# Mutating a minibinder against an archaeal DUF424 protein

A tyrosine sits on a loop of the target, an archaeal DUF424 domain-containing protein, between a serine and an arginine. Two helices of a 93-residue minibinder meet its ring, and the site continues across the target's strands to a helix. Every structure and outcome described here is a computed prediction, not a measurement.

Target sequence: MLINIIKSYREIVTICDYELLGKYFEEGDFQLDIKESFYKGEKKTEQEIIEIIKDMKMEDATFNIVGEKSINAAIKAELISEDSVRKIQGIPFVLVLM

Starting binder: DDMKRIVELTEEIAKEMPDNEDLRIIYRGVKAAYEKGPDGFHTLLIIAYQFIREAKKVYGKLSPESRKRVELLKKLVYKNADRNFGYDPSENQ

Predicted starting complex, target first:
């Protein structure tokens, strides 16, 4: 899994399945554009990602999470539930605004 | 161009409340993301969401004109965010 942390007023955390980077999906008027400029980051294990999510959640970061493995890690970290997950062409994703 | 309009709206609202550092800081983040071109538009939309949340906290102190700016800002940001992380390919051409 890839993680990127963007400095802003509230930090923006992106988490992406490695194999999805640079891919593009669309469904109707909606699109999932997995741009490297936004999602390219450091490769980390599931456990490392879960720990980072828990830390950044406590700091009211925003999260942008794409892919089955990345979404599963976020559920395990108790950041989201399955009910909040959206899909485009079967690719799960979520935007978490604190 | 929705992204340029978003930058302009955040600027106008922040200028109305010059003593509000949060709105000023977030506006500068929106503008900086816009200046990166299309590669910054995902970031732009998320920072613009942060601007809306802070503007909501001071909504009652805003002029009627700036309240209208906040509502238009919300429409533009939600429209572009609902297109999945706020990217609209028609604006990159």
């Amino acid at each position: 899994m890839l993680i990127n942390i963007i400095k802003s007023y509230r930090e923006i955390v992106t988490i992406c399945d490695y194999e999805l980077l640079g891919k593009y999906f669309e469904e109707g008027d909606f699109q999932l554009d997995i741009k490297e400029s936004f999602y390219k980051g450091e490769k980390k294990t599931e456990q490392e990602i879960i720990e980072i999510i828990k830390d950044m959640k406590m700091e009211d970061a925003t999260f942008n999470i794409v892919g089955e493995k990345s979404i599963n890690a976020a559920i395990k970290a108790e950041l989201i539930s399955e009910d909040s997950v959206r899909k485009i062409q079967g690719i799960p994703f979520v935007l978490v605004l604190m | 161009d929705d992204m340029k309009r978003i930058v302009e709206l955040t600027e106008e609202i922040a200028k109305e409340m010059p003593d509000n550092e949060d709105l000023r800081i977030i506006y500068r983040g929106v503008k900086a993301a816009y200046e990166k071109g299309p590669d910054g538009f995902h970031t732009l939309l998320i920072i613009a969401y942060q601007f809306i949340r802070e503007a909501k906290k001071v909504y009652g102190k805003l002029s009627p004109e700036s309240r209208k700016r906040v509502e238009l800002l919300k429409k533009l940001v939600y429209k572009n965010a609902d297109r999945n992380f706020g990217y609209d390919p028609s604006e990159n051409q």

That tyrosine is target Y9. Each trial mutates the template, meaning the best design so far, and is compared with it. Mutations are always in the binder.

## Trial 1: I46Y

Binder I46, on helix 3, rests against target I12, T62 and L95. With tyrosine here the design ranks about the same, and the template stays. The ring trades L95 for target F38, N64 and L97, and hydrogen bonds to N64 and the F63 backbone. Contacts lost at binder R53 and F85 may offset these gains.

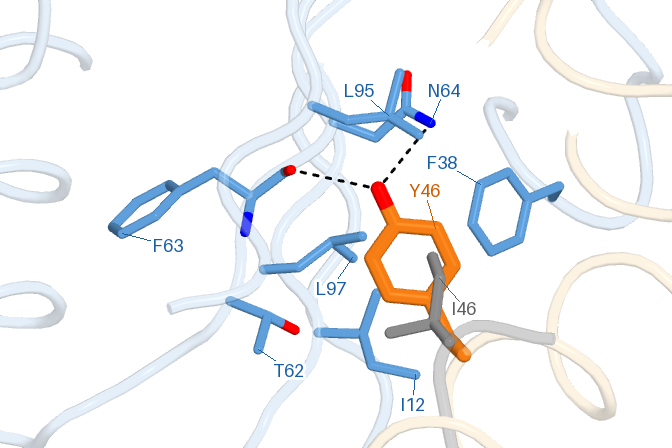
I46Y among target I12, F38, T62 and N64, with the old side chain gray, the new one orange and target residues blue. These views use one predicted model apiece and draw its polar contacts as dashes; the text counts only contacts that most of the models share.

## Trial 2: D82S

Binder D82, on helix 4, only grazes target F30. The serine variant is predicted to bind far better and becomes the template. S82 settles against F30 and forms a backbone hydrogen bond with target Q31, while binder N84 pairs its backbone with target Q31 and D33. Removing a negative charge near target D29 may let helix 4 approach this strand.

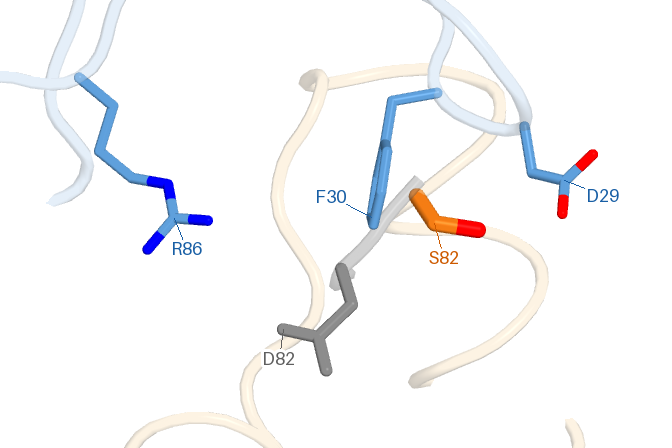
D82S beside target D29, F30 and R86.

## Trial 3: H42F and S82W

Binder H42, on helix 3, hydrogen bonds to the target D33 backbone and touches K35 and F38, while S82 meets target F30 and Q31. The double mutant ranks far worse. F42 keeps the packing but cannot make the bond, W82 hardly engages, and binder N84 loses its backbone pairing. Either mutation could be responsible.

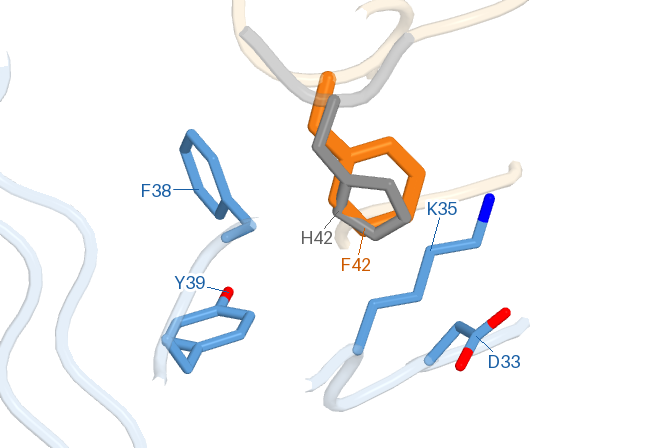
H42F beside target D33, K35 and F38.

## Trial 4: I46L and Y49H

Binder I46 now touches target I12 and L95, and Y49, a turn along, lies against target L97. The pair is superior by the score, and both mutations carry forward. L46 adds target F38, H49 keeps L97, and binder Y87 also reaches L97. The hydrophobic surfaces may fit more closely, though neither mutation can be credited alone.

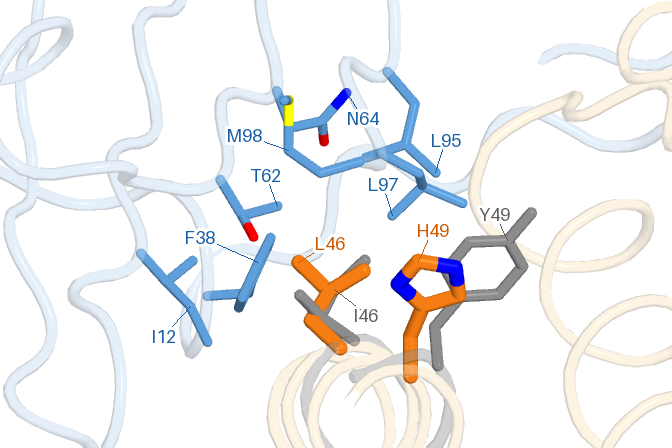
I46L and Y49H with target I12, F38, L95 and L97.

## Trial 5: H42E

Glutamate replaces binder H42, which bonds to the target D33 backbone and leans on K35 and F38. The design is predicted to bind worse. E42 gains a salt bridge to K35, but the D33 bond goes, as does the hold of binder S82 on the strand. A carboxylate cannot donate a hydrogen bond, which may matter more than the new charge pair.

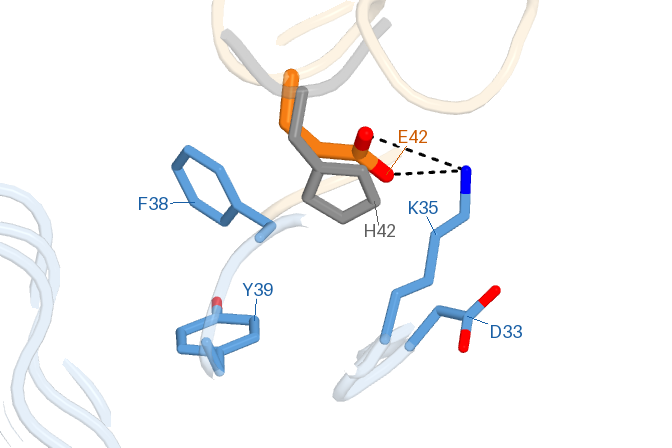
H42E near target D33, K35 and F38.

## Trial 6: E54L and R83H

Binder E54, on helix 3, lies against target Y9, while R83, on helix 4, brushes target Q31. This variant is far inferior by the score. L54 has no lasting target contact, and H83 only skims target D29 and Q31. Losing the Y9 contact is a plausible cause, but the two effects are not separated.

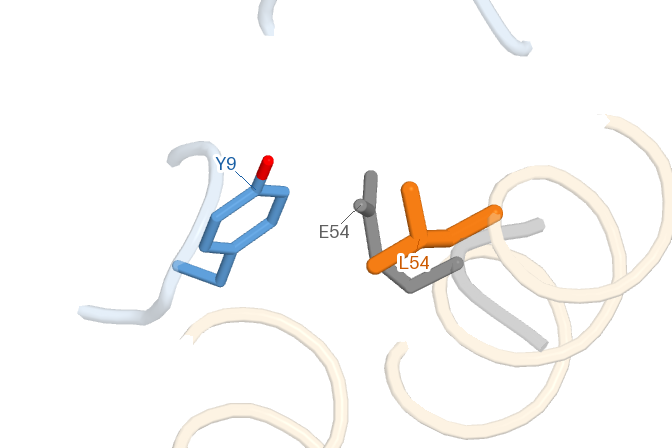
E54L beside target Y9.

## Trial 7: Q50Y

Binder Q50, on helix 3, hydrogen bonds to target S8 and the R10 backbone. Tyrosine here ranks far worse. It touches target Y9, R10 and T62 and bonds instead to the D60 and T62 backbones, while binder N84 loses its pairing with target Q31. The new bonds apparently cannot replace glutamine's fit to the loop.

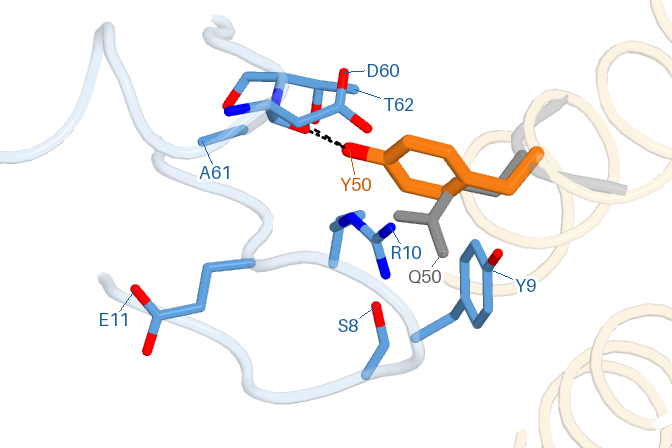
Q50Y among target S8, Y9, R10, D60 and T62.

## Trial 8: D39H and F85I

Binder D39, on helix 3, makes a salt bridge with target K35 and a backbone hydrogen bond to S37. Binder F85, on helix 4, nestles among target F38, N64 and L95. Predicted binding is far worse with both mutated. H39 retains only packing against S37, and I85 only against L95, so polar and hydrophobic losses may both contribute.

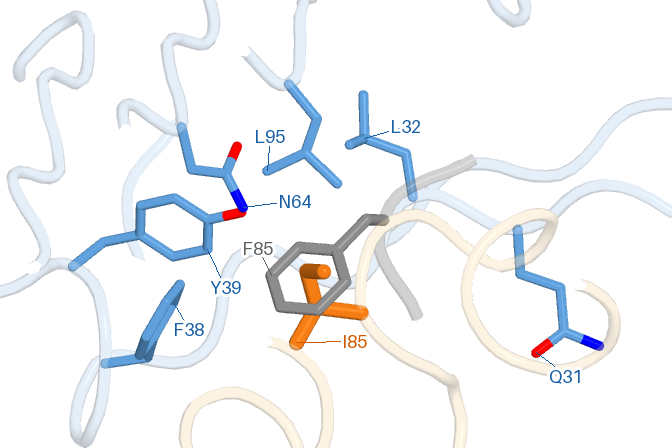
F85I with target F38, N64 and L95.

## Trial 9: R83K

Binder R83 makes only glancing contact with target Q31. Lysine leaves the ranking essentially unchanged and is not kept. It stays at the fringe of target D29 and Q31, where one long, positive side chain probably serves as well as another.

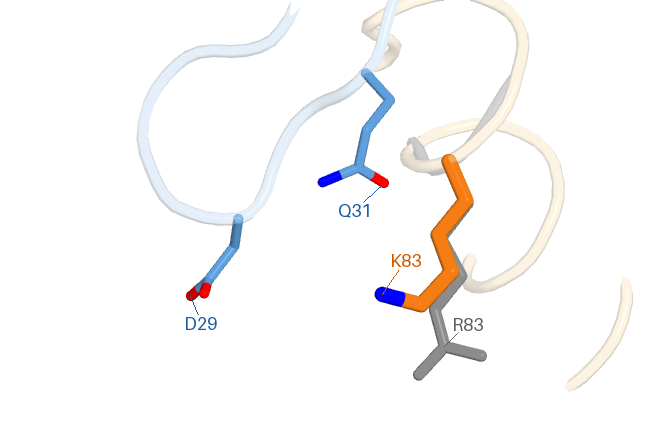
R83K beside target D29 and Q31.

## Trial 10: D39I

Binder D39, the partner of target K35 and S37, now changes alone. The result is far inferior by the score. I39 scarcely reaches S37, the salt bridge disappears, and neighboring binder P38 loses its backbone bond to K35. A branched hydrophobic side chain seems poorly suited to this polar patch.

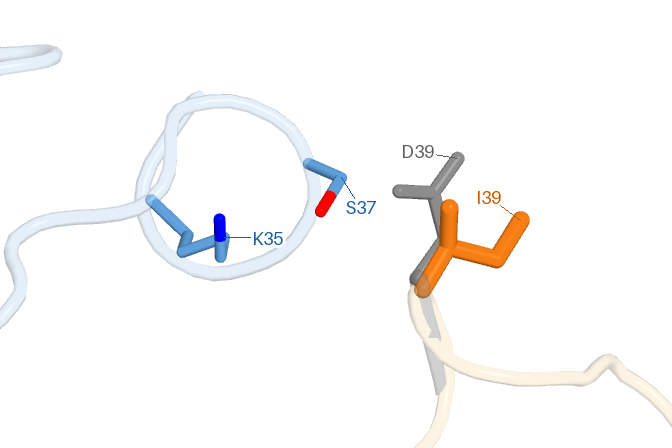
D39I beside target K35 and S37.

## Trial 11: Q50F

Phenylalanine replaces binder Q50, which bonds to target S8 and R10. The design is predicted to bind far worse. F50 contacts target Y9, R10, I12 and T62 but makes neither bond. Read alongside Q50Y, this suggests that hydrogen bonding to the loop is worth more than broader aromatic packing.

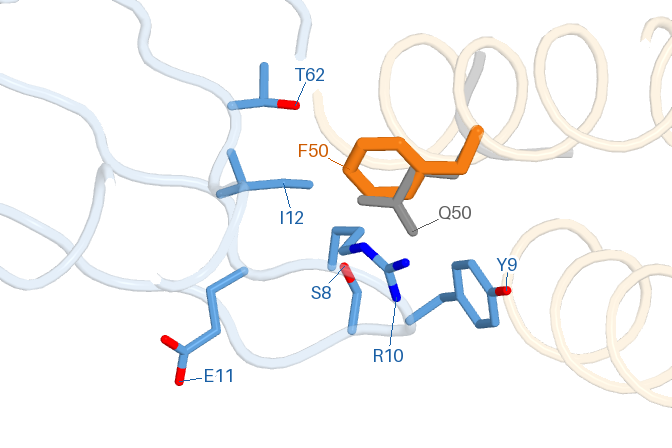
Q50F among target S8, Y9, R10, I12 and T62.

## Trial 12: A81L

Binder A81, on helix 4, has no consistent contact with the target. Leucine ranks better and joins the template. L81 itself only brushes target L95 and L97, but binder R83 gains bonds to the target D29 and Q31 backbones, and binder L46 reaches target T62. Although binder S82 loosens from target F30, the benefit may come from a small shift in how the helices sit.

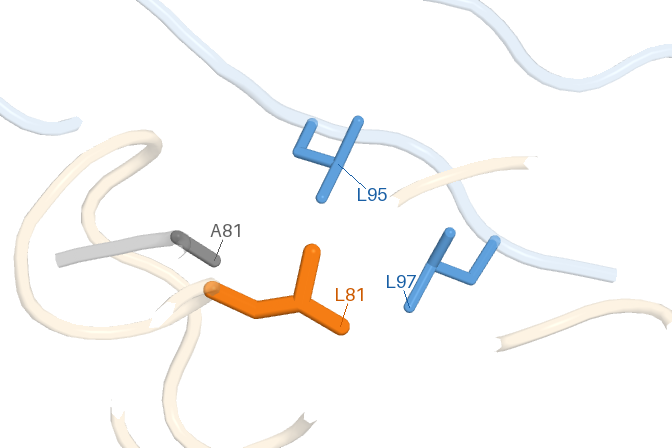
A81L near target L95 and L97.

## Trial 13: S82I

In this template, binder S82 just grazes target F30. Isoleucine is about level by the score, so serine stays. I82 touches F30 equally lightly, and binder H42 and E91 each lose a polar contact. The tolerance suggests that D82S helps more by removing aspartate than by supplying serine.

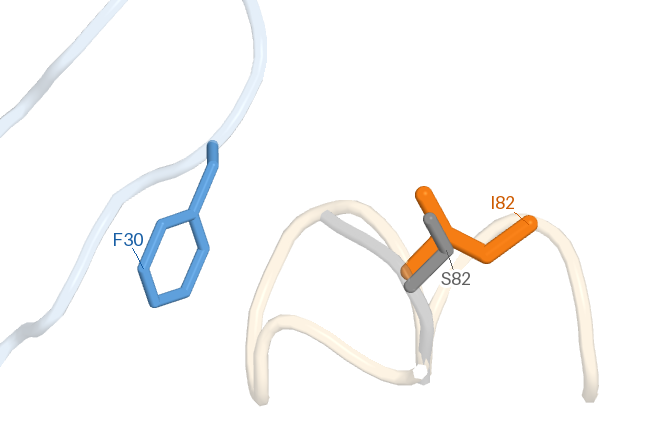
S82I beside target F30.

## Trial 14: I26F and Y87A

Binder I26, on helix 2, meets target Y9, and Y87, in a binder loop, covers target L95 and L97. Together the mutations rank far worse. F26 touches target Y9 and R10, A87 gives up L97, and binder I47 and Q50 lose target S8. The larger ring may displace the target loop, the alanine may leave a gap, or both.

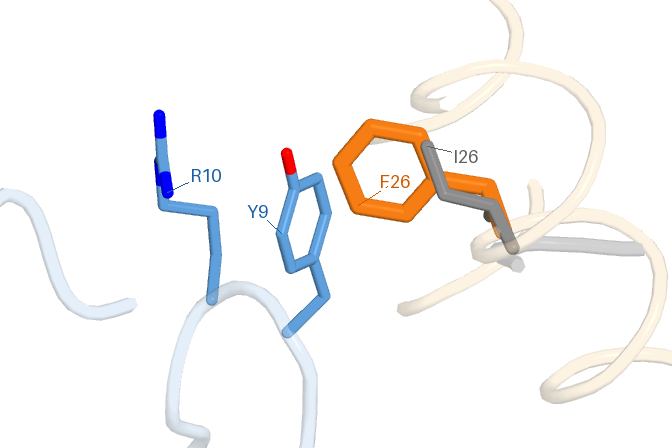
I26F beside target Y9 and R10.

## Trial 15: I26L and F85Y

Binder I26 rests on target Y9, and binder F85 on target F38, N64 and L95. This pair is predicted to bind far worse. L26 keeps Y9, but Y85 loses F38, and binder Q50 loses its bond to target S8. The added hydroxyl may fit poorly, though the leucine could also contribute.

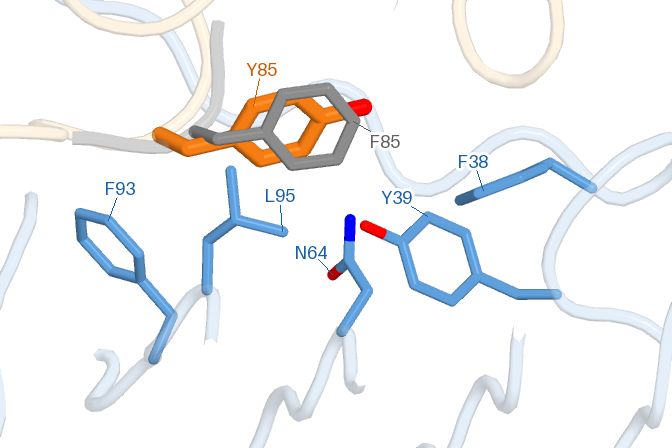
F85Y among target F38, N64 and L95.

## Trial 16: R83Y

Binder R83 now touches and hydrogen bonds to target D29 and Q31. Tyrosine ranks about equally, leaving the template as it is. Y83 loses the D29 bond but preserves the packing and both kinds of bond to Q31. The backbone pairing probably depends little on the side chain.

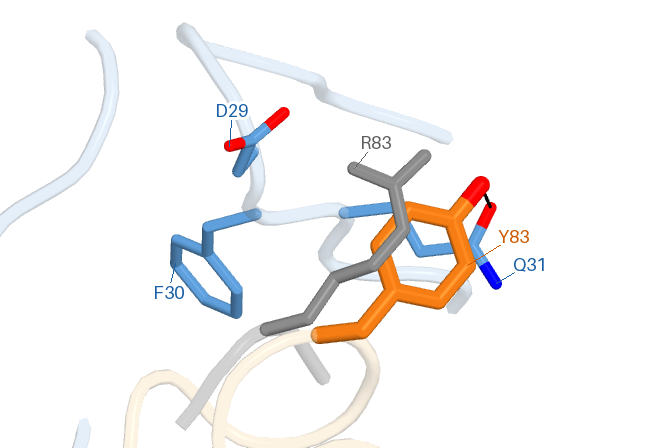
R83Y along target D29, F30 and Q31.

## Trial 17: H42G and H49P

Binder H42 bonds to the target D33 backbone and touches K35 and F38, while H49 meets target L97. The variant is inferior by the score and is set aside. G42 retains only a trace of contact with F38, whereas P49 still touches L97. Both glycine and proline tend to destabilize helices, which may compound the lost contacts.

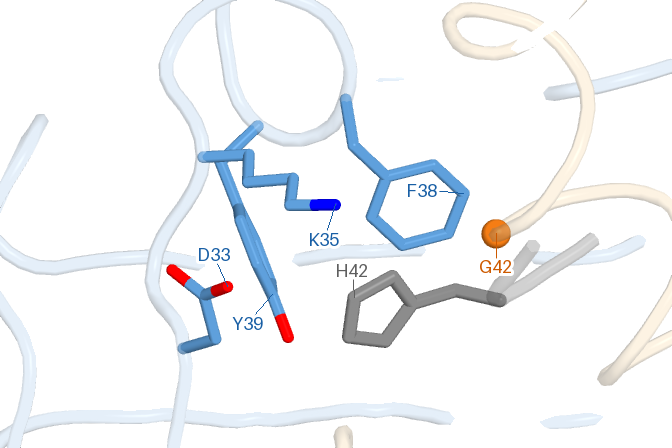
H42G near target D33, K35 and F38.

## The final design: I46L, Y49H, A81L and D82S

The best design is the template from trial 12. It ranks far better than the start, and its interface is modelled with confidence.

Final sequence: DDMKRIVELTEEIAKEMPDNEDLRIIYRGVKAAYEKGPDGFHTLLLIAHQFIREAKKVYGKLSPESRKRVELLKKLVYKNLSRNFGYDPSENQ

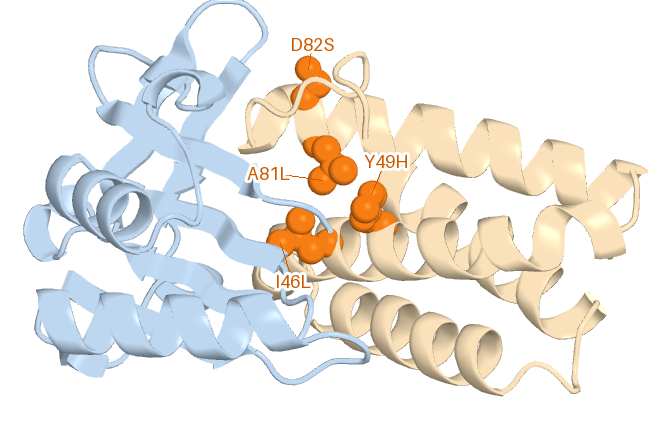
The final complex, with the target pale blue, the binder pale orange and side chains that differ from the start as orange spheres.

## What this target wants from a binder

Along binder helix 3, the predictions favor a hydrophobic center flanked by specific polar contacts. Leucine at 46 covers target I12, F38, T62 and L95, and is favored together with histidine at 49. On one side, binder D39 faces target K35 and S37, and H42 bonds to the target D33 backbone. On the other, binder Q50 holds target S8 and R10. Isoleucine at 39, glutamate at 42 and aromatic rings at 50 are each disfavored.

On helix 4, the predictions favor leucine at 81, an uncharged residue such as serine in place of aspartate at 82, and backbone pairing with target Q31. Position 83 accepts arginine, lysine or tyrosine.

They also favor keeping binder I26 and E54 against target Y9, F85 against target F38 and L95, and Y87 over target L97. That advice is less certain, since these positions change only in double mutants, as is the caution against tryptophan at 82 and against glycine or proline within helix 3.